Side chains at the interface of a minibinder and the thioesterase THEM4

The target was acyl-coenzyme A thioesterase THEM4 from Actinomycetota, or possibly one domain of it: MKVAADGTIPEHHPNCLGCGSQNPAGMGLRLRVDGDLLRGTITFDRRHEGAPGIVHGGAVATVLDDSLGSLLIVLGTPAVTANLNVSFRAPALLERPMQIEAWAVGRDGRKLHLHGRLLDNETVIAEAQALFLIVDVTHFESGGHALLPGWEDWSPASDPSPDA

The starting design was a 74-residue minibinder: GKSGYTLIGILRDKDGNIRVLQLLFKDGIVYSVIYDTDGNLLKKFASPSPEEAVRKLIKIFPNDADYVRRIVLQ

Co-folded model of the target and the binder:
């Protein structure tokens, strides 16, 4: 799967809970690269209700997790979620267009640190910090190669030129 | 930045192509690696200081200069 030239992120697959266009339970998340982060709009409806009039916390977590997984498409890195930490700052209301944002923070070996947030206008509804673990590309058929090289073994003293 | 820790950024080059920037800070040197969204290495260079890295990166990413300064100089 590839990012379009205009930055549009494809659905993970048609039946994905977060973004799948053919999943009747799908949340319809659509994301694009917008500057230095992924950005999308989502409006929750009654299917996503927790307390009356309020979006279920699990639905909020689902769109945050889906947005962080979409970063893997941009980074070209196969990885799996190891930890997702969601802080709920304000109630998410049904039937309100909300903004989701996701960005890559950094990497330590096989560990990817990805962050995201859900906004209602300028109000932060929820924030996520996640740890993803990079997996072997042979596990995922690596036609696009999702490898980020390990920096731990690279040294200018032992390799003063990247082309040498 | 921690020794051995790599920062990751997403930017667009002067032609509008989406790029992934990885930055490693080690012993005062800034290592910059640029990939396309398929994971192909496009460019790799070391800079003797954060200021030199910013100067080089802004030439590649002129429309993201504020972001480059933020991610490199933090």
């Amino acid at each position: 799967m590839k990012v379009a030239a205009d930055g549009t992120i494809p659905e993970h697959h048609p039946n994905c809970l977060g973004c799948g266009s053919q999943n009747p339970a799908g949340m319809g998340l659509r994301l694009r690269v917008d500057g230095d982060l992924l950005r999308g709009t989502i409006t929750f409806d009654r299917r996503h209700e927790g307390a009356p009039g309020i979006v279920h916390g699990g639905a909020v977590a689902t769109v945050l997790d889906d947005s962080l997984g979409s970063l893997l498409i941009v980074l070209g890195t196969p990885a799996v979620t190891a930890n997702l930490n969601v802080s709920f700052r304000a109630p998410a209301l049904l039937e309100r267009p909300m903004q989701i944002e996701a960005w890559a923070v950094g990497r330590d070996g096989r560990k990817l640190h990805l962050h995201g947030r859900l906004l209602d206008n300028e109000t932060v509804i929820a924030e996520a910090q996640a740890l993803f673990l990079i997996v072997d590309v042979t596990h995922f058929e690596s036609g696009g190669h999702a490898l980020l090289p390990g920096w731990e073994d690279w040294s200018p003293a032992s390799d003063p030129s990247p082309d040498a | 930045g921690k020794s051995g820790y790599t920062l990751i950024g997403i930017l667009r080059d002067k032609d509008g192509n989406i790029r992934v920037l990885q930055l490693l800070f080690k012993d005062g040197i800034v290592y910059s690696v640029i990939y396309d969204t398929d994971g192909n290495l496009l460019k790799k260079f070391a800079s003797p200081s954060p200021e030199e890295a910013v100067r080089k990166l802004i030439k590649i990413f002129p429309n993201d200069a504020d972001y480059v300064r933020r991610i490199v100089l933090q």

All structures and binding outcomes here were computed predictions, and none was measured experimentally.

In the starting model, the binder's first strand lay against the target strand running from Ala104 to Asp108. Binder Ile10, Ile18, Val20 and Thr37 covered a hydrophobic patch formed by target Val3, Val33, Val74 and Leu75, while binder Leu24, Tyr31 and Val33 met Trp151 in the target's C-terminal tail. Salt bridges joined binder Asp38 to target Lys2 and binder Arg70 to target Asp36. Each mutant was built on and compared with the current lead, initially this design.

1. Y5M and L7F were assessed together, and the binder was predicted to perform like the current lead. In a binder loop, Met5 kept the tyrosine's contacts with target Gly106, Arg107 and Asp108 and added His113. On the first strand, Leu7 had grazed target Val105 and Gly106, whereas Phe7 found no lasting partner. The binder shifted, separating its Ile8 from target Ala104 and breaking the Arg70 salt bridge. Gains and losses may have cancelled, and neither edit was kept.

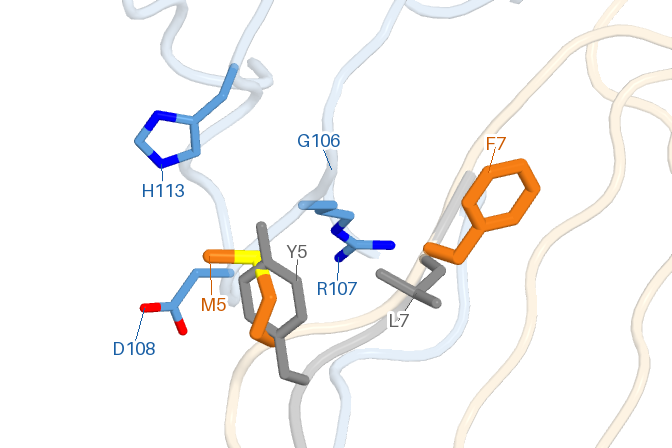
Y5M and L7F near target Gly106, Arg107, Asp108 and His113, with the old binder laid onto the new pose, old side chains gray, new ones orange and target residues blue. The close-ups each come from a single predicted structure, whose polar contacts are dashed; the text goes by what most predictions agree on, which may be fewer bonds.

2. Swapping in T6F gave a weaker predicted binder. Thr6, on the first strand, had shared a backbone hydrogen bond with target Arg107, but the mutant could not be placed reliably on the target. Phenylalanine offers the same backbone groups, so its bulky ring may have hindered the strands' approach. Thr6 stayed.

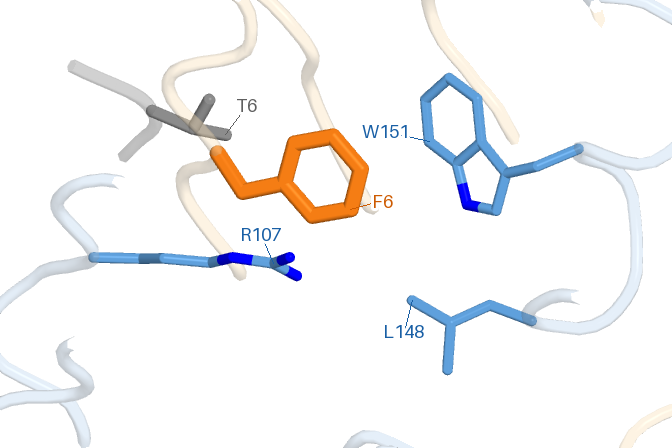
T6F with target Arg107, Leu148 and Trp151.

3. The mutant carrying I10Y and D38S underperformed the current lead in modelled binding. Binder Ile10, on the first strand, had rested against target Val74, and loop residue Asp38 had paired with target Lys2. No dependable binding mode remained. Tyrosine may have crowded the patch, and serine cannot form a salt bridge, but this mutant did not separate the two effects. Both edits were dropped.

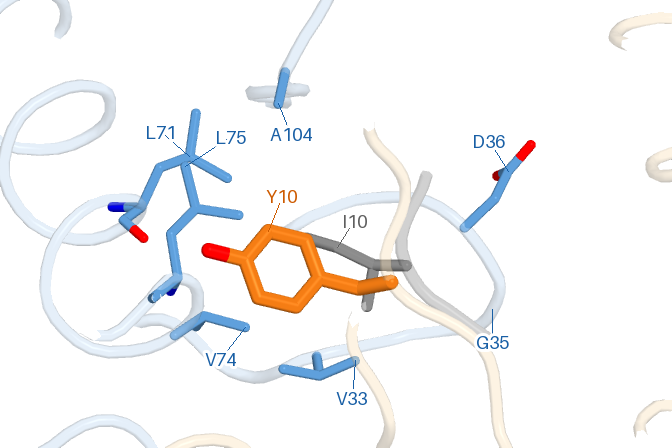
I10Y laid onto the earlier pose, with target Val33, Gly35, Asp36, Leu71, Val74, Leu75 and Ala104.

4. Here I18W was examined, and predicted binding was diminished. Ile18, on the binder's second strand, had packed against target Val33. With tryptophan there, the binder's position became uncertain. Both residues are hydrophobic, which suggests that size or shape was the difficulty. Ile18 was retained.

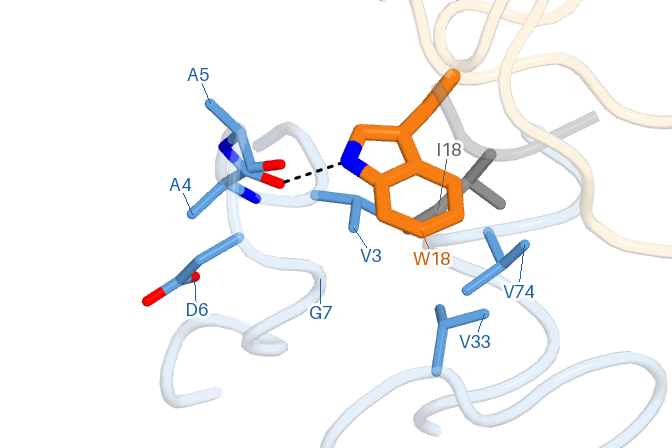
I18W with target Val3 through Gly7, Val33 and Val74.

5. When R12W was assessed, the binder was predicted to underperform the current lead. Arg12, on the first strand, had sat near target Arg32, so removing its charge might have relieved a repulsion. Instead, the model gave no trustworthy complex. The old contact did not explain this, although a rigid indole may fit less readily than a flexible arginine. The edit was discarded.

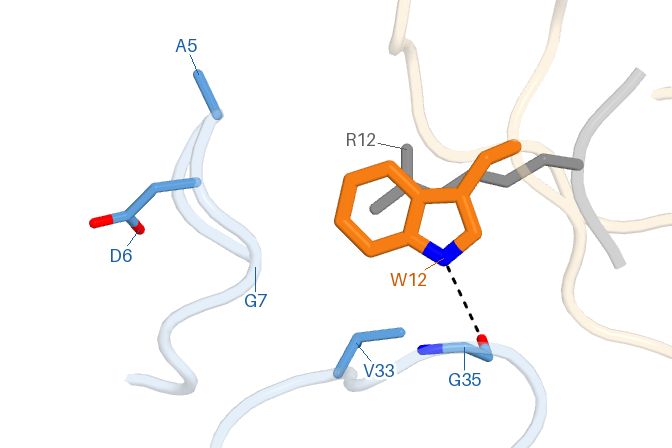
R12W with target Ala5, Asp6, Gly7, Val33 and Gly35.

6. Swapping in I10L and Y35F weakened predicted binding. Binder Ile10 had contacted target Val74, and Tyr35, on the third strand, had contacted target Pro149. Moving a branch point and removing a hydroxyl are modest changes, yet the mutant had no clear docking position. Either could have been responsible, and neither was kept.

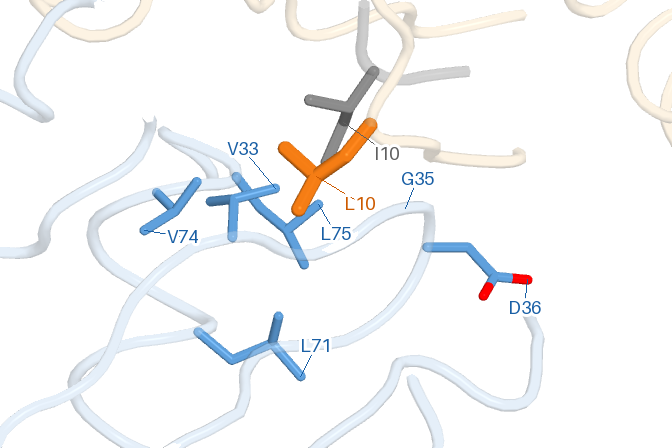
I10L with target Val33, Gly35, Asp36, Leu71, Val74 and Leu75.

7. The L24R mutant outperformed the current lead in computed binding. On the binder's second strand, Arg24 lay against target Trp151 just as leucine had, so the contacts alone did not explain the gain. Arginine can hold its positive charge against an aromatic ring, and it may also have suited the acidic residues of the target's tail. This mutant became the current lead.

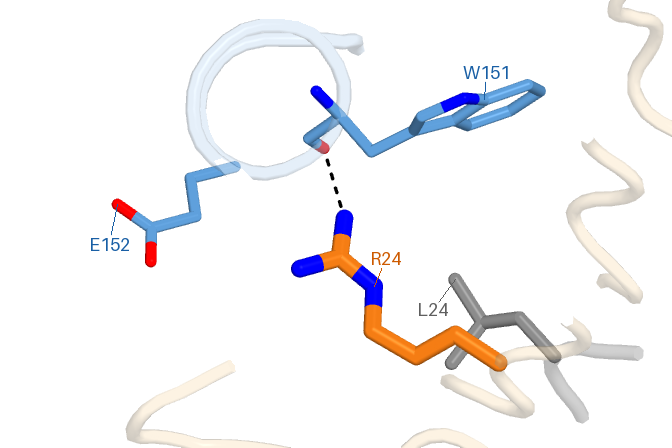
L24R with target Trp151 and Glu152.

8. Next L7P was examined, and it diminished predicted binding. Like leucine, binder Pro7 only brushed target Val105 and Gly106. Elsewhere, binder Arg24 gained a salt bridge to target Asp159 and a contact with Pro162, while binder Asp38 lost its packing against target Lys2. Proline restricts the backbone and may have altered how the strand sat, but these contacts gave no clear reason for the decline. The current lead was unchanged.

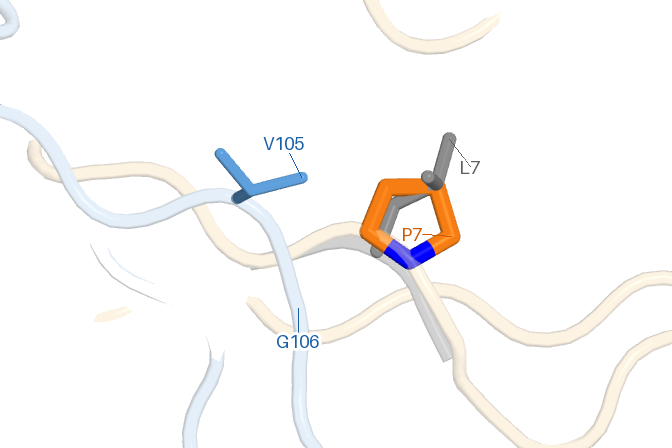
L7P beside target Val105 and Gly106, with the old binder laid onto the new pose.

9. Q22N and R24L were assessed together, and the binder was predicted to fall behind the current lead. On the second strand, Gln22 had lightly touched target Arg107 and Leu148, while the shorter asparagine reached only Arg107. Binder Leu24 did not maintain the arginine's contact with target Trp151, and binder Asp38 stopped packing against target Lys2. Given mutant 7, losing arginine probably contributed, though Q22N may also have mattered. Both edits were set aside.

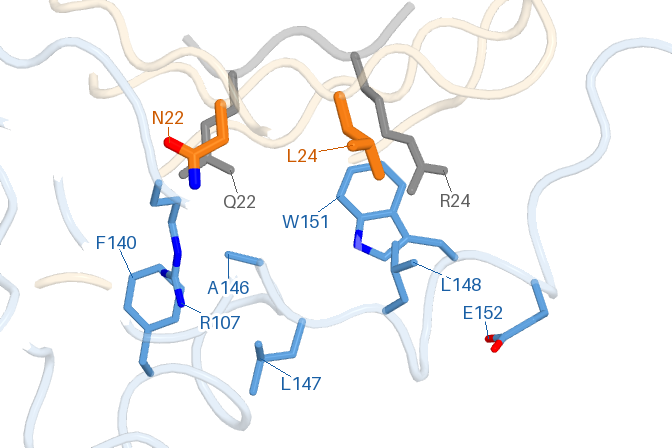
Q22N and R24L with target Arg107, Phe140, Ala146 through Leu148, Trp151 and Glu152.

10. Swapping in I10L and F45M produced a far weaker predicted binder. Binder Ile10 had packed against target Val74, while Phe45, on the fourth strand, had only skimmed target Trp154. The new complex was too uncertain to interpret. A second setback involving I10L cast suspicion on leucine's shape, but that edit was not tested alone. Neither edit was carried forward.

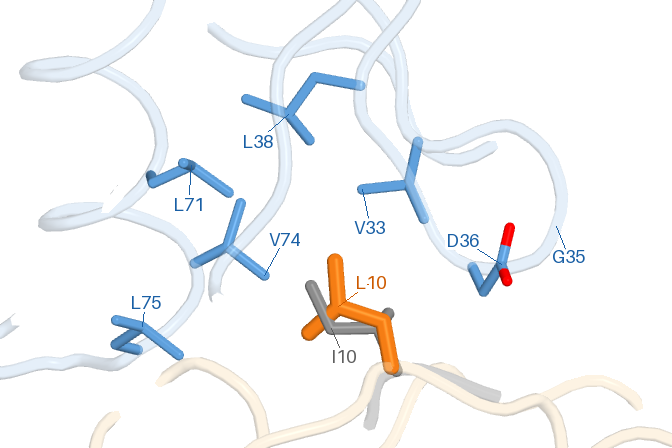
I10L with target Val33, Gly35, Asp36, Leu38, Leu71, Val74 and Leu75.

11. The mutant carrying T6D and L41Q surpassed the current lead in predicted binding. Binder Asp6 kept the backbone hydrogen bond to target Arg107, but lost threonine's packing there and sat near the like charge of target Asp159. In a binder loop, Gln41 just reached target Pro160, where leucine had made no stable contact. Packing also lapsed between binder Tyr5 and target Arg107, and between binder Asp38 and target Lys2. These changes did not account for the gain, and neither edit could be credited alone. Both entered the current lead.

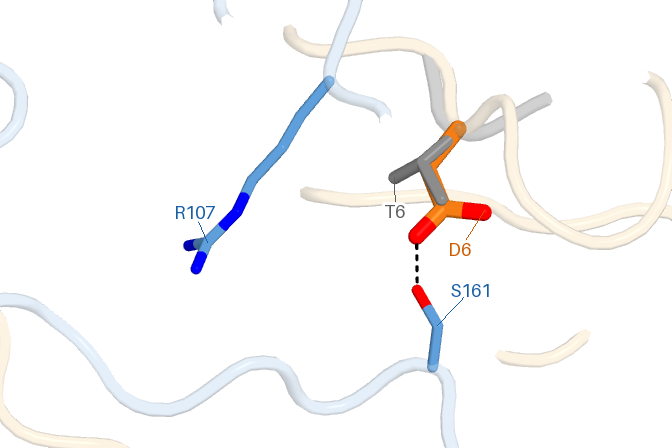
T6D beside target Arg107 and Ser161, with the old binder laid onto the new pose.

12. Here Y5M and D6I were examined, and predicted binding was essentially unaffected. Binder Met5 touched target Gly106 and His113, as tyrosine had. Binder Ile6 preserved the backbone hydrogen bond, removed the like-charge pairing and packed against target Arg107, Asp159 and Pro160. Binder Arg24 also gained a hydrogen bond to the Pro160 backbone. A richer set of contacts thus brought no clear benefit, and the edits were not kept.

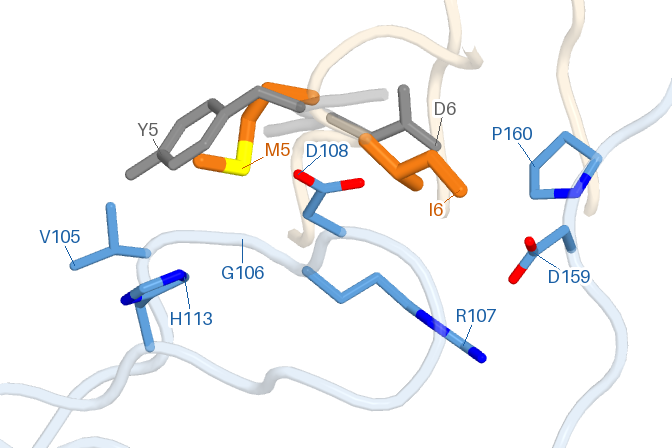
Y5M and D6I with target Val105 through Asp108, His113, Asp159 and Pro160.

13. K26N and T37W were assessed, and the binder was predicted to underperform the current lead by a wide margin. Lys26, on the second strand, had no consistent target partner, whereas Thr37, in a binder loop, had nestled against target Val3 and Val74. The mutant found no convincing placement. Crowding by tryptophan was a plausible cause, although an effect of K26N could not be excluded. Both edits were dropped.

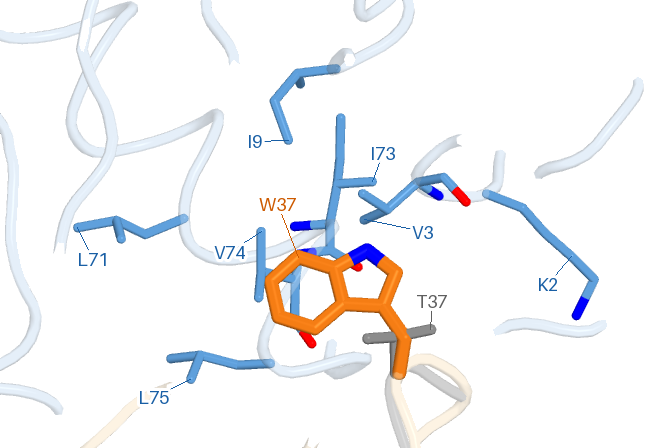
T37W laid onto the earlier pose, with target Lys2, Val3, Ile9, Leu71 and Ile73 through Leu75.

14. Swapping in L7P on the current lead gave a stronger predicted binder. Binder position 7 still made only glancing contact with target Val105 and Gly106, but binder Tyr5 now packed against Val105. The same edit had been unfavorable in mutant 8, which lacked T6D and L41Q, so its effect depended on the background. Perhaps proline's backbone constraint suited the arrangement that followed those edits. Pro7 was carried forward.

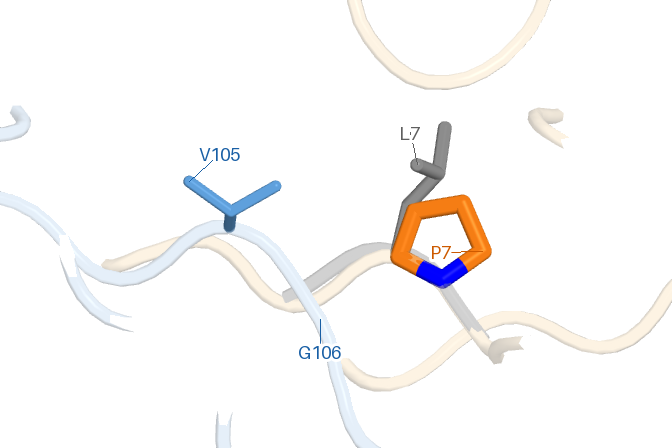
L7P with target Val105 and Gly106.

15. The I10Y mutant fell far below the current lead in modelled binding. Binder Ile10 had again been seated against target Val74, and with tyrosine the binder had no well-defined position. Unlike mutant 3, this one isolated the edit. A large ring with a polar hydroxyl probably fitted poorly against this aliphatic surface. Ile10 stayed.

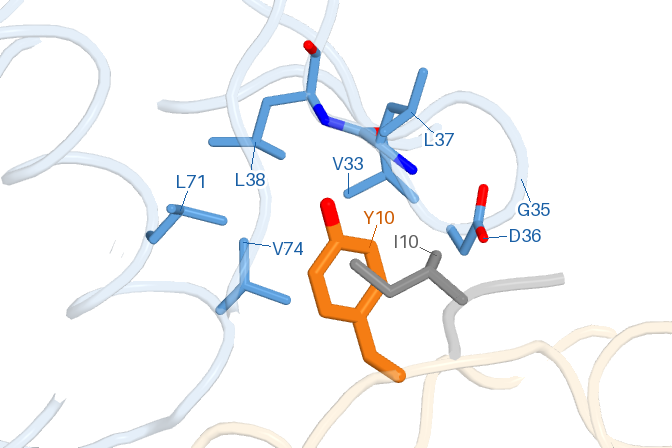
I10Y with target Val33, Gly35 through Leu38, Leu71 and Val74.

16. Here D64Q and Y67F were examined, and predicted binding was enhanced. In a binder loop, Asp64 had made no persistent contact, while Gln64 lightly touched target Gly35 and Asp36. On the second helix, Phe67 packed against target Asp36 as tyrosine had. Binder Arg12 also gained a hydrogen bond to the backbone of target Asp6. Removing a negative charge near Asp36 may have helped, but the edits were not separated. Both were kept.

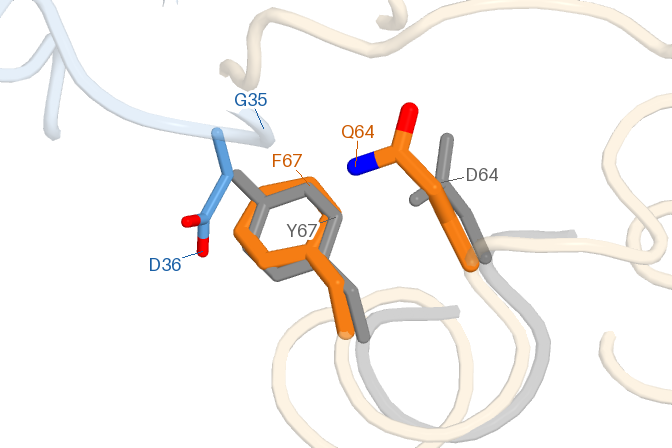
D64Q and Y67F with target Gly35 and Asp36.

Mutant 16 was the best design overall and was predicted to bind far better than the start. It carried T6D, L7P, L24R, L41Q, D64Q and Y67F.

Its sequence was: GKSGYDPIGILRDKDGNIRVLQLRFKDGIVYSVIYDTDGNQLKKFASPSPEEAVRKLIKIFPNQADFVRRIVLQ

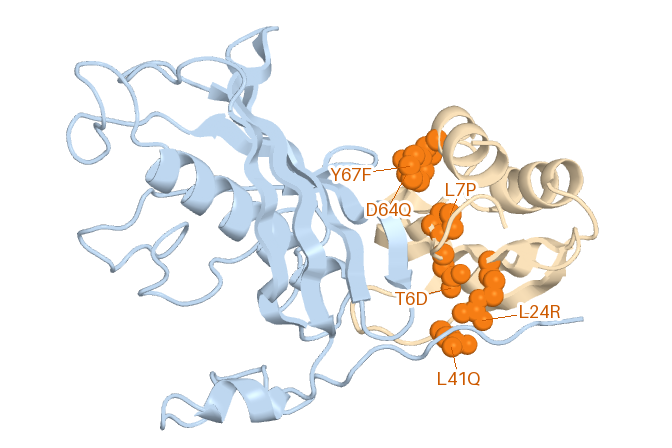
The final complex, with the target pale blue, the binder pale orange and side chains that differ from the start as orange spheres.

Against this target, the predictions favored compact side chains over the hydrophobic patch. In the confidently modelled final complex, binder Ile10 met target Val74, Ile18 met Val33, Val20 met Leu75, and Thr37 met Val3 and Val74. Beside the patch, binder Asp6 and Ile8 made backbone hydrogen bonds to target Arg107 and Val105, respectively. Side chains were more negotiable here, since binder Tyr5 with Asp6 and Met5 with Ile6 performed alike. Pro7 helped only with binder Asp6 and Gln41 present.

Toward the target's tail, the predictions favored arginine over leucine at binder position 24, where it finally formed a salt bridge with target Asp159 and a hydrogen bond to the Pro160 backbone. Binder Gln22, Tyr31, Val33 and Tyr35 also engaged the tail, although its modelled contacts changed across the series and deserve caution. Elsewhere, the favored design kept binder Asp38 and Arg70 paired with target Lys2 and Asp36, placed neutral Gln64 and Phe67 near that aspartate, and had binder Arg12 hydrogen-bonded to the backbone of target Ala5 and Asp6.

The predictions argued against the large aromatic residues tried at binder positions 6, 10, 12 and 18. With less certainty, because these edits came only in pairs, they also disfavored tryptophan at position 37 and even leucine in place of Ile10.